Client: The target is a bacterial N-acetylmuramidase: MADFLQAFESMIRNEGGYKLHSVEGDRGGMTYAGIARNFHPNWPGWAAIDRGDIPDSELVRQFYRMNFWTPIRGDNITSQEVARNVFDFAVNAGVATSVRLAQIVSGATPDGKIGPKTLAALNTIDPEKFVLAFALAKLARYRDIVTKDRTQQKFLLGWINRTLREAA

The starting minibinder is: SDLRRAFFDFAQDLTDRLRDDPDGRRTLASLFPKFVRIFVRFLEKSGSISPDDRRLLADVLDLYSRFSR

Here is the predicted structure of the unmutated complex.
């Protein structure tokens, strides 16, 4: 069965580690370890940050476990690489979006809800085939996003580079 | 099927978007080999390479060759 800590450590490196920053004009506001305060004002780590302290890293792990790993049912996915890919994309694009894409790739109904049939599909598909197909499906999605909203074209090359790197 | 069509559409669209950008040519030259490799490996894991798959791959490689000249 897939291990959350392995997926989390990979994901947190891609998020830039345990850094505090604010990006001017970013809807998310103050951000620590990829956790945006405007979207998650009740995250308990903010108390430490408000004191000028470093939040306990377990609070960061609990955030990603509860908001992303548990909803994709990562503990019930057999392949580490399948779970890691679904998890990583869920962090960037949302749980429902990632699950829907995973369903398309694995031949399950693409309703964005990870039930027993979806888990069976994810656990039956060849993991290497899944990773390659999931990468291609993400690229197709990014193309569609930019086609529909040209203001996002400036992000396209970054999204492509990340996807190709992760599939290699 | 749908992923194969998406692959070609993506390659065409990327080439069109980067055609007239000098930095885009360098970016495209870096991205296409990786993109083609991912697609070829996907076809291999799918168990067969159909005549349609060969034609699609040839079209993408031709597109890349004409653009990168």
């Amino acid at each position: 069965m897939a291990d959350f800590l392995q997926a989390f450590e990979s994901m947190i490196r891609n998020e830039g580690g345990y850094k505090l920053h604010s990006v001017e004009g970013d809807r998310g506001g103050m951000t620590y370890a990829g956790i945006a305060r405007n979207f998650h004002p009740n995250w308990p780590g903010w108390a430490a940050i408000d004191r000028g302290d470093i939040p306990d890293s377990e609070l960061v792990r609990q955030f990603y476990r509860m908001n992303f790993w548990t909803p994709i049912r990562g503990d019930n996915i057999t392949s580490q690489e399948v779970a890691r890919n679904v998890f990583d994309f869920a962090v960037n694009a949302g749980v429902a979006t990632s699950v829907r894409l995973a369903q398309i790739v694995s031949g399950a109904t693409p309703d964005g809800k990870i039930g027993p049939k979806t888990l069976a599909a994810l656990n039956t598909i060849d993991p290497e085939k899944f990773v390659l197909a999931f990468a291609l499906a993400k690229l197709a999605r990014y193309r569609d996003i930019v086609t529909k909203d040209r203001t996002q074209q400036k992000f396209l090359l970054g999204w492509i580079n990340r996807t190709l790197r992760e599939a290699a | 099927s749908d992923l194969r069509r998406a692959f070609f559409d993506f390659a065409q669209d990327l080439t069109d978007r980067l055609r007239d950008d000098p930095d885009g040519r360098r970016t495209l030259a870096s991205l296409f080999p990786k993109f083609v490799r991912i697609f070829v490996r996907f076809l291999e894991k799918s168990g067969s390479i159909s005549p349609d798959d060969r034609r699609l791959l040839a079209d993408v490689l031709d597109l890349y060759s004409r653009f990168s000249r």

Consultant: All the structures and binding effects we discuss are computed, and none is measured.

Client: What happens with F35V+S46Y?

Consultant: On the binder's second helix, Phe35 rests against target Leu139, while Ser46 grazes target Lys129. Predicted binding is weaker, and the variant has no reliable placement on the target. Valine may leave a hydrophobic gap, or tyrosine may crowd its neighbors. We keep the starting design.

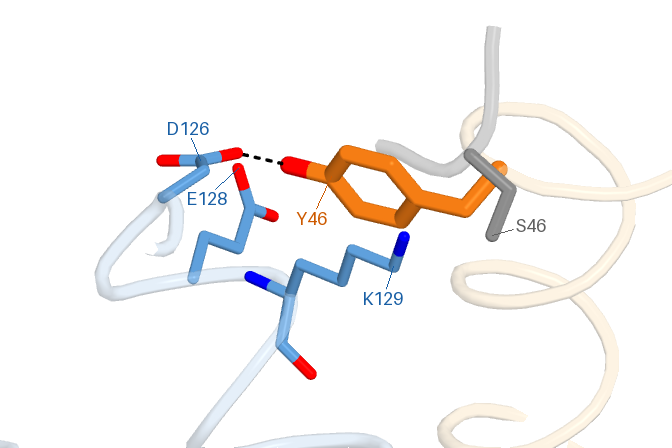
S46Y near Asp126, Glu128 and Lys129, with the old side chain gray, the new one orange and target residues blue. These views use one predicted model apiece and draw its polar contacts as dashes; the discussion ignores those that don't recur across predictions.

Client: How about F7M+F10W+L31F+I38F?

Consultant: In the first helix, Phe7 skims target Leu136, and Phe10 meets Leu139, Arg143 and Ile160. In the second, Leu31 and Ile38 share target Leu164, with Ile38 also reaching Leu136 and Ala167. The calculation disfavors this set and leaves the binding geometry uncertain. Enlarging three interface side chains together may overfill the space.

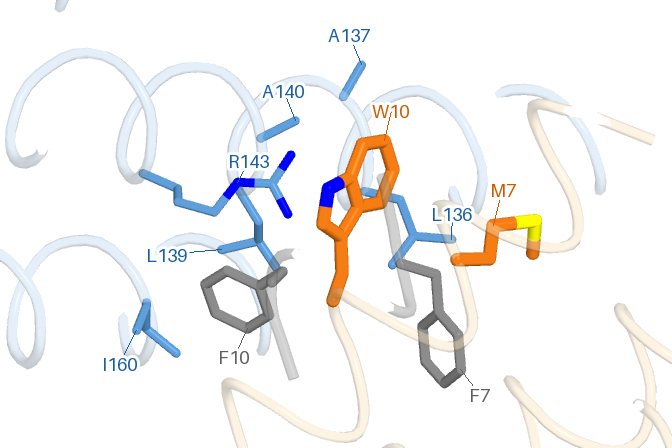
F10W and F7M beside target Leu136, Leu139, Arg143 and Ile160.

Client: And R17Q+F42H?

Consultant: Binder Arg17 lies against target Val146 and hydrogen-bonds to Thr147 and Gln153. Binder Phe42 covers target Lys129, Ala133 and Leu136. Predicted affinity is lower, with no dependable arrangement to inspect. Polar histidine may suit that largely greasy patch poorly, though the two swaps cannot be separated.

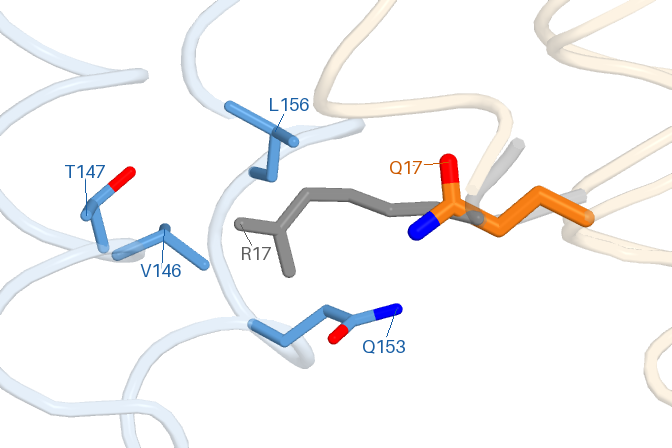
R17Q near target Val146, Thr147 and Gln153.

Client: What does R41I do by itself?

Consultant: Binder Arg41 forms a salt bridge with target Glu128 and leans on Leu132. The variant is predicted to bind worse, and its position is unresolved. Isoleucine cannot pair with the acid, and branching close to the backbone suits helices less well. Either could matter here.

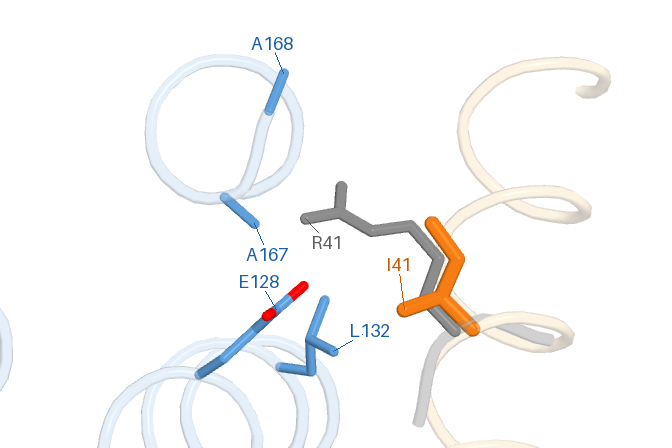
R41I overlaid on the earlier design's pose, near target Glu128 and Leu132.

Client: What about L3N+A6R+L31V+S46A?

Consultant: Early in the first helix, Leu3 sits on target Ala133, Leu136 and Ala137, and Ala6 just reaches Ala140. Binder Leu31 contacts target Leu164, and Ser46 brushes Lys129. The modelled interface deteriorates, leaving no trustworthy docking arrangement. Making one leucine polar and shortening another plausibly costs hydrophobic contact.

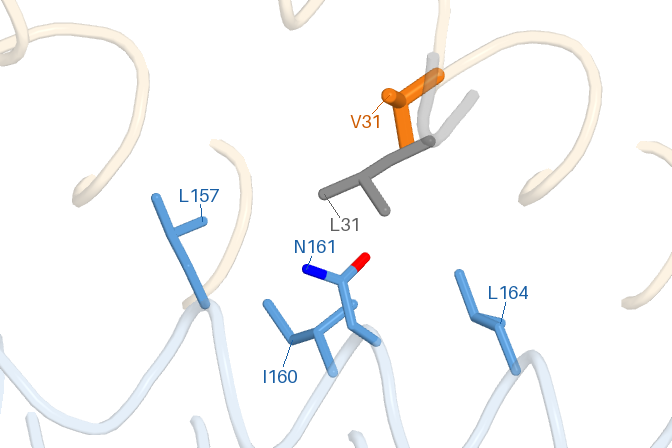
L31V overlaid on the earlier design's pose, near target Ile160 and Leu164.

Client: How does F42W+K45Y fare?

Consultant: Binder Phe42 lies over target Lys129, Ala133 and Leu136, while Lys45 makes salt bridges to Asp126 and Glu128. Predicted binding is about the same. Trp42 keeps the Ala133 and Leu136 contacts, and Tyr45 touches Lys129 and hydrogen-bonds to Asp126, perhaps offsetting the lost charge pairs. The starting sequence remains the best design so far.

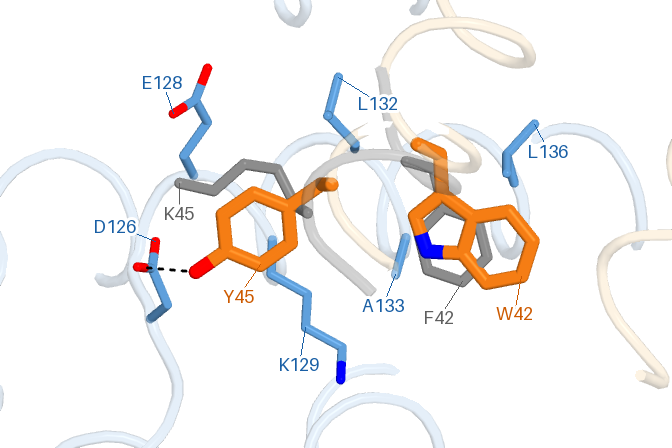
K45Y and F42W beside target Asp126, Lys129, Ala133 and Leu136.

Client: And A6R+F10L+L28A+R41F?

Consultant: Binder Ala6 hardly meets target Ala140, and Leu28 has no lasting contact. Phe10 engages target Leu139, Arg143 and Ile160, and Arg41 engages Glu128 and Leu132. This design is disfavored by the calculation, which cannot place it with confidence. Losing Phe10's broad ring is one possible cause among several.

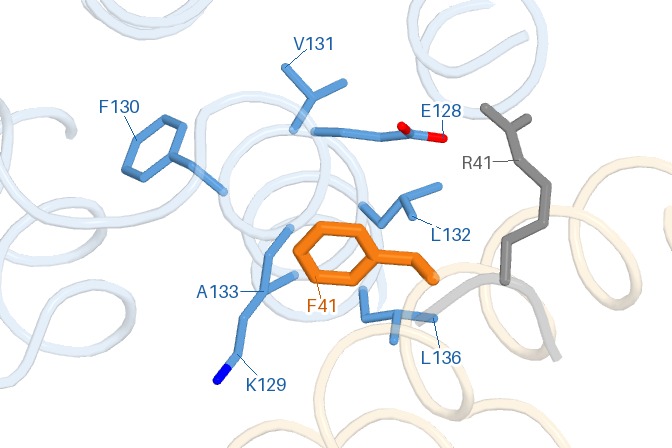
R41F overlaid on the earlier design's pose, near target Glu128 and Leu132.

Client: What comes of L18F?

Consultant: Leu18, late in the binder's first helix, touches target Leu157. Predicted binding is much stronger. Phe18 reaches both Leu156 and Leu157, and binder Leu28 now meets Leu157 too. The larger ring probably covers hydrophobic surface that leucine leaves open. This becomes the best design so far, and we build on it.

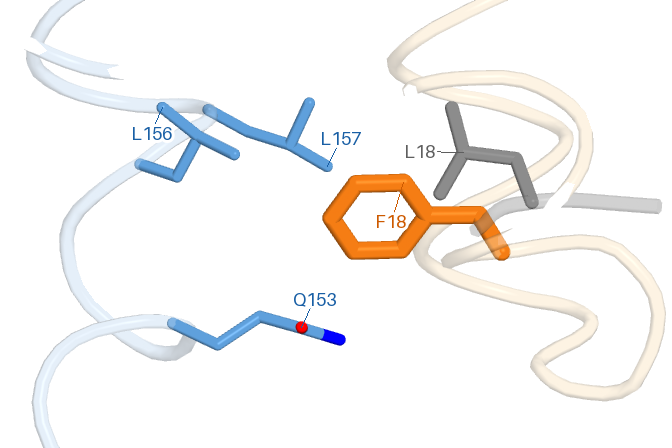
L18F beside target Gln153, Leu156 and Leu157.

Client: From there, what about R17L+F18L+L31Y+F39L?

Consultant: Binder Arg17 hydrogen-bonds to target Thr147 and Gln153, and Phe18 covers Leu156 and Leu157. Binder Leu31 meets target Ile160, Asn161 and Leu164, while Phe39 grazes Leu136. Predicted affinity is far lower. Leu17 touches target Arg150 instead, Leu18 only skims Gln153 and Leu157, and Leu39 loses contact, although Tyr31 adds Leu157. Undoing L18F probably explains part of the drop.

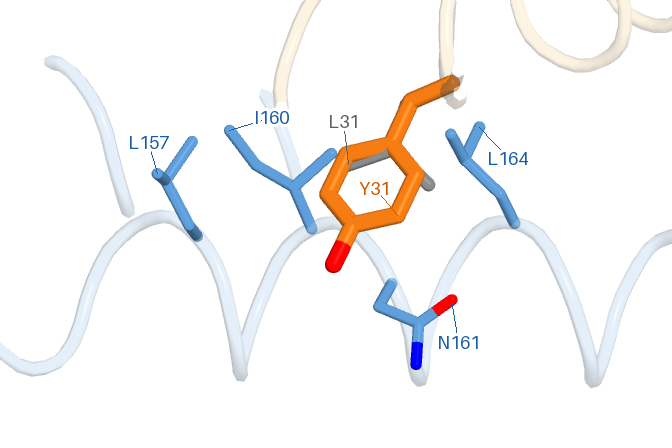
L31Y among target Leu157, Ile160, Asn161 and Leu164.

Client: Does K45R change anything?

Consultant: Binder Lys45 pairs with target Asp126 and Glu128 and lies along Lys129. Predicted affinity is essentially unchanged. Arginine keeps those contacts, so either positive side chain appears to suit this acidic spot. Lysine stays.

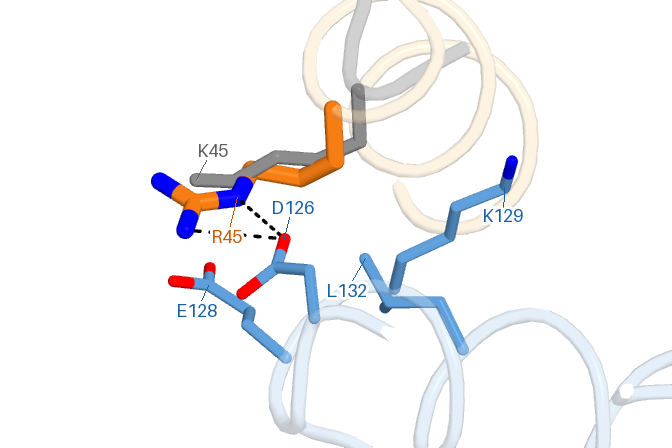
K45R near target Asp126, Glu128 and Lys129.

Client: And K45F?

Consultant: This replaces the same lysine, with its two salt bridges. The modelled interface deteriorates. Phe45 rests on target Glu128, Lys129 and Leu132 but offers the acids no polar partner. Lysine, arginine and tyrosine all bond to Asp126, which may be why they are tolerated.

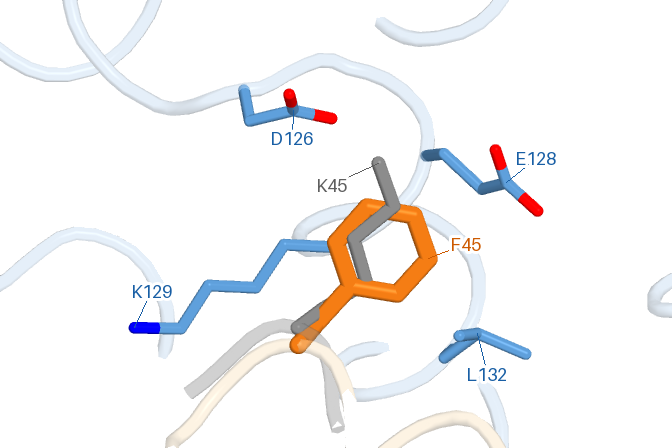
K45F beside target Asp126, Glu128, Lys129 and Leu132.

Client: What happens with F35L+S46D?

Consultant: Binder Phe35 now contacts target Leu139 and Leu164, and Ser46 only brushes Lys129. The pair is favored by the calculation. Leu35 retains Leu164, Asp46 forms a salt bridge with Lys129, and binder Arg41 gains a hydrogen bond to the backbone of target Ala167. The new charge pair is a plausible contributor, though neither swap is tested alone. Both carry forward.

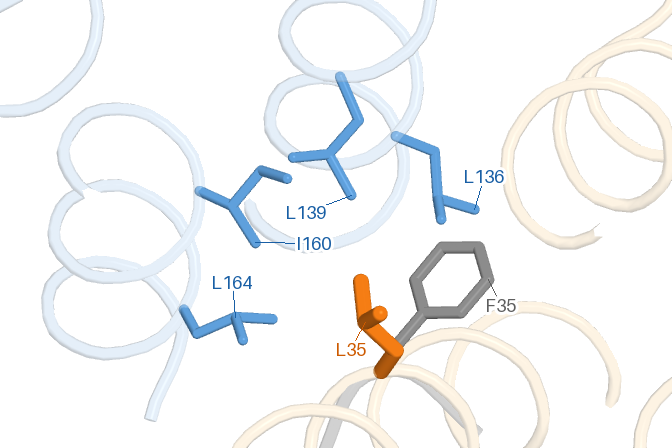
F35L near target Leu139, Ile160 and Leu164.

Client: How about S1M+K34R+I38V+S65R?

Consultant: Ser1, at the binder's tip, and Ser65, in its third helix, make no steady target contact. Binder Lys34 skims target Leu164, and Ile38 meets Leu132, Leu136 and Ala167. This design is predicted to bind better. Met1 reaches target Ala137, Arg34 leans on Leu164 and hydrogen-bonds to Asn161, and Val38 sits against Leu136 and Leu164. Arg65 stays clear of the target. The added contacts may help, but the credit belongs to the set, and all four join the best design so far.

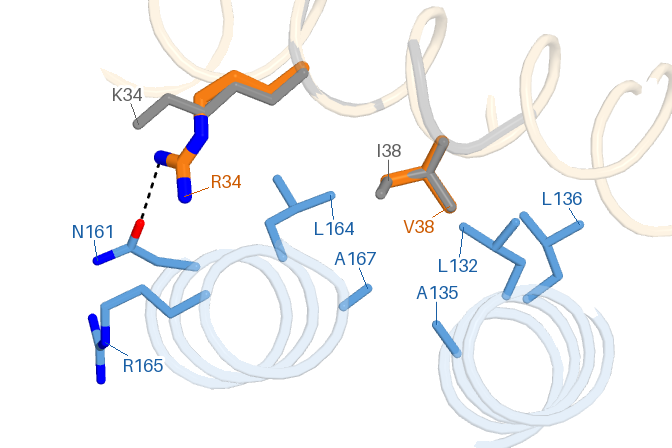
I38V and K34R near target Leu136, Asn161 and Leu164.

Client: And L3V+D13E+L31W+R41A?

Consultant: Binder Leu3 covers target Ala133, Leu136 and Ala137, Asp13 touches Arg143, and Leu31 meets Ile160, Asn161 and Leu164. Binder Arg41 engages target Glu128, Leu132 and Ala167. Predicted binding is much weaker. Val3 keeps only Leu136, Ala41 keeps only Leu132, and binder Arg34 loses its hydrogen bond. Glu13 gains a salt bridge to Arg143 and Trp31 reaches Leu157, but these apparently cannot compensate.

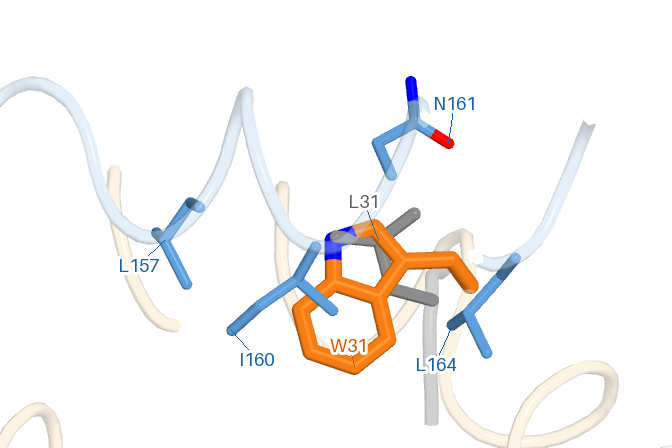
L31W among target Leu157, Ile160, Asn161 and Leu164.

Client: What does R17A do?

Consultant: Binder Arg17 contacts target Val146 and hydrogen-bonds to Thr147 and Gln153. The calculation finds little difference. Ala17 keeps only a backbone hydrogen bond with Gln153, and binder Phe18 slips off Leu156. The contacts do not explain this tolerance, but the long side chain seems dispensable here. We retain arginine.

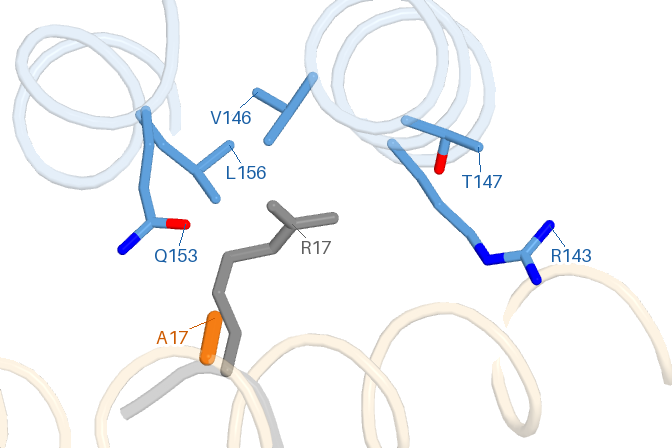
R17A near target Val146, Thr147 and Gln153.

Client: How does L28N+L31F+F42Y+K45R fare?

Consultant: Along the binder's second helix, Leu28 grazes target Leu157, and Leu31 meets Ile160, Asn161 and Leu164. Phe42 covers target Ala133 and Leu136, and Lys45 pairs with Asp126 and Glu128. Predicted affinity is lower. Asn28 makes no stable contact, Phe31 trades Asn161 for Leu157, Tyr42 adds Lys129, and Arg45 preserves both salt bridges. In the first helix, Leu14 and Phe18 lose target Leu156, and Phe7 loses Leu136, suggesting that the changes unsettle that helix's fit.

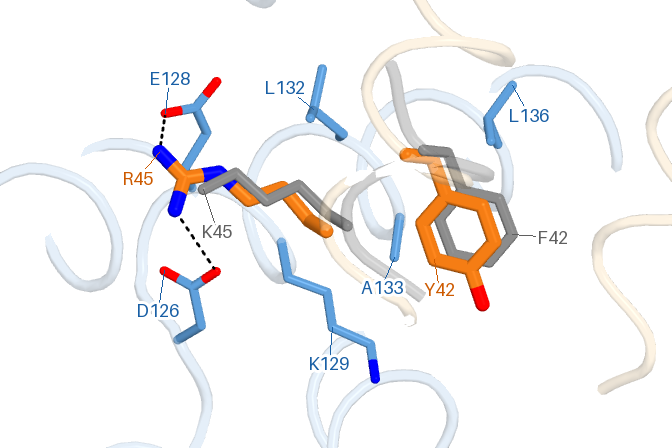
K45R and F42Y near target Asp126, Glu128, Lys129 and Leu136.

Client: What about R41L?

Consultant: Binder Arg41 bonds to target Glu128 and the Ala167 backbone, and lies on Leu132. Predicted binding holds roughly steady. Leu41 keeps only Leu132, so the salt bridge looks unnecessary in this design. The contrast with R41I may reflect leucine's better fit in a helix, or more support from the rest of the interface. Arginine stays.

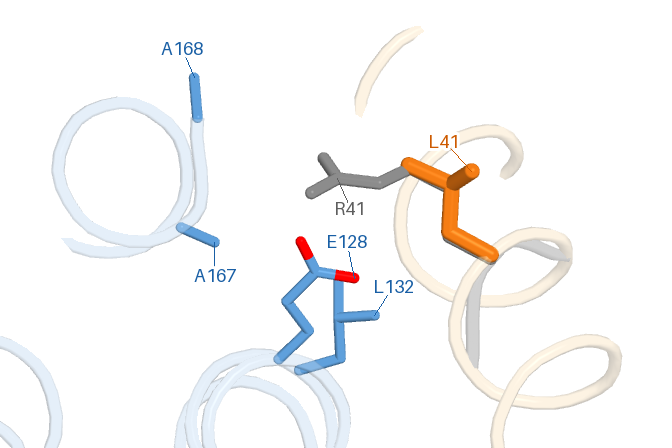
R41L beside target Glu128, Leu132 and Ala167.

Client: And L35I?

Consultant: Binder Leu35 sits against target Ile160 and Leu164. The modelled interface is about as good as before. Isoleucine keeps both contacts, suggesting that either medium-sized hydrophobic side chain fits. We keep leucine.

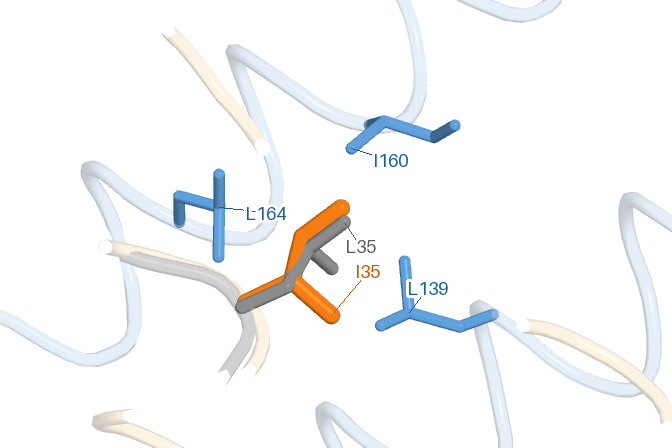
L35I near target Leu139, Ile160 and Leu164.

Client: Which design is best overall?

Consultant: The one carrying S1M+L18F+K34R+F35L+I38V+S46D+S65R, which is predicted to bind far better than the start, with a confidently modelled interface. Its sequence is: MDLRRAFFDFAQDLTDRFRDDPDGRRTLASLFPRLVRVFVRFLEKDGSISPDDRRLLADVLDLYRRFSR

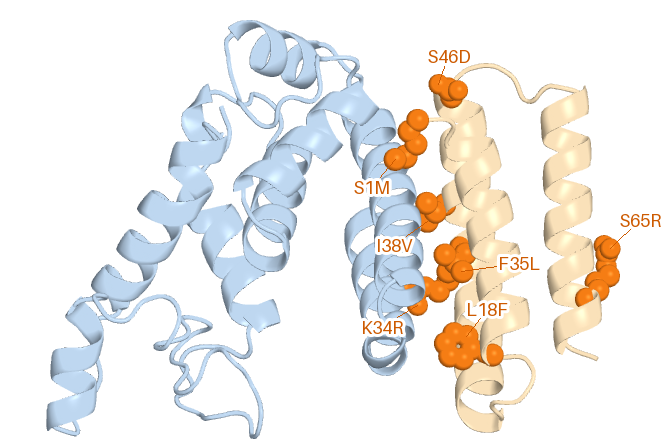
The final complex, with the target pale blue, the binder pale orange and side chains that differ from the start as orange spheres.

Client: So what does this target want from a binder?

Consultant: The predictions favor a hydrophobic face across two helices. The clearest gain is an aromatic ring at binder position 18, beside target Leu156 and Leu157. Binder Leu3, Phe10 and Phe42 cover the stretch from target Ala133 to Arg143, while medium or small hydrophobic residues at 14, 31, 35 and 38 gather around Ile160 and Leu164.

At the edge, the calculation favors a positive charge or hydrogen-bond donor at binder position 45, facing target Asp126 and Glu128. Asp46 opposite target Lys129 and Arg34 opposite Asn161 also belong to favored sets. Binder position 17 tolerates alanine and position 41 leucine, despite losing polar bonds.

The predictions argue against phenylalanine at 45 and, in the starting design, isoleucine at 41. They also caution against replacing Leu3, Phe10 or Leu31, although that evidence comes only from combined swaps.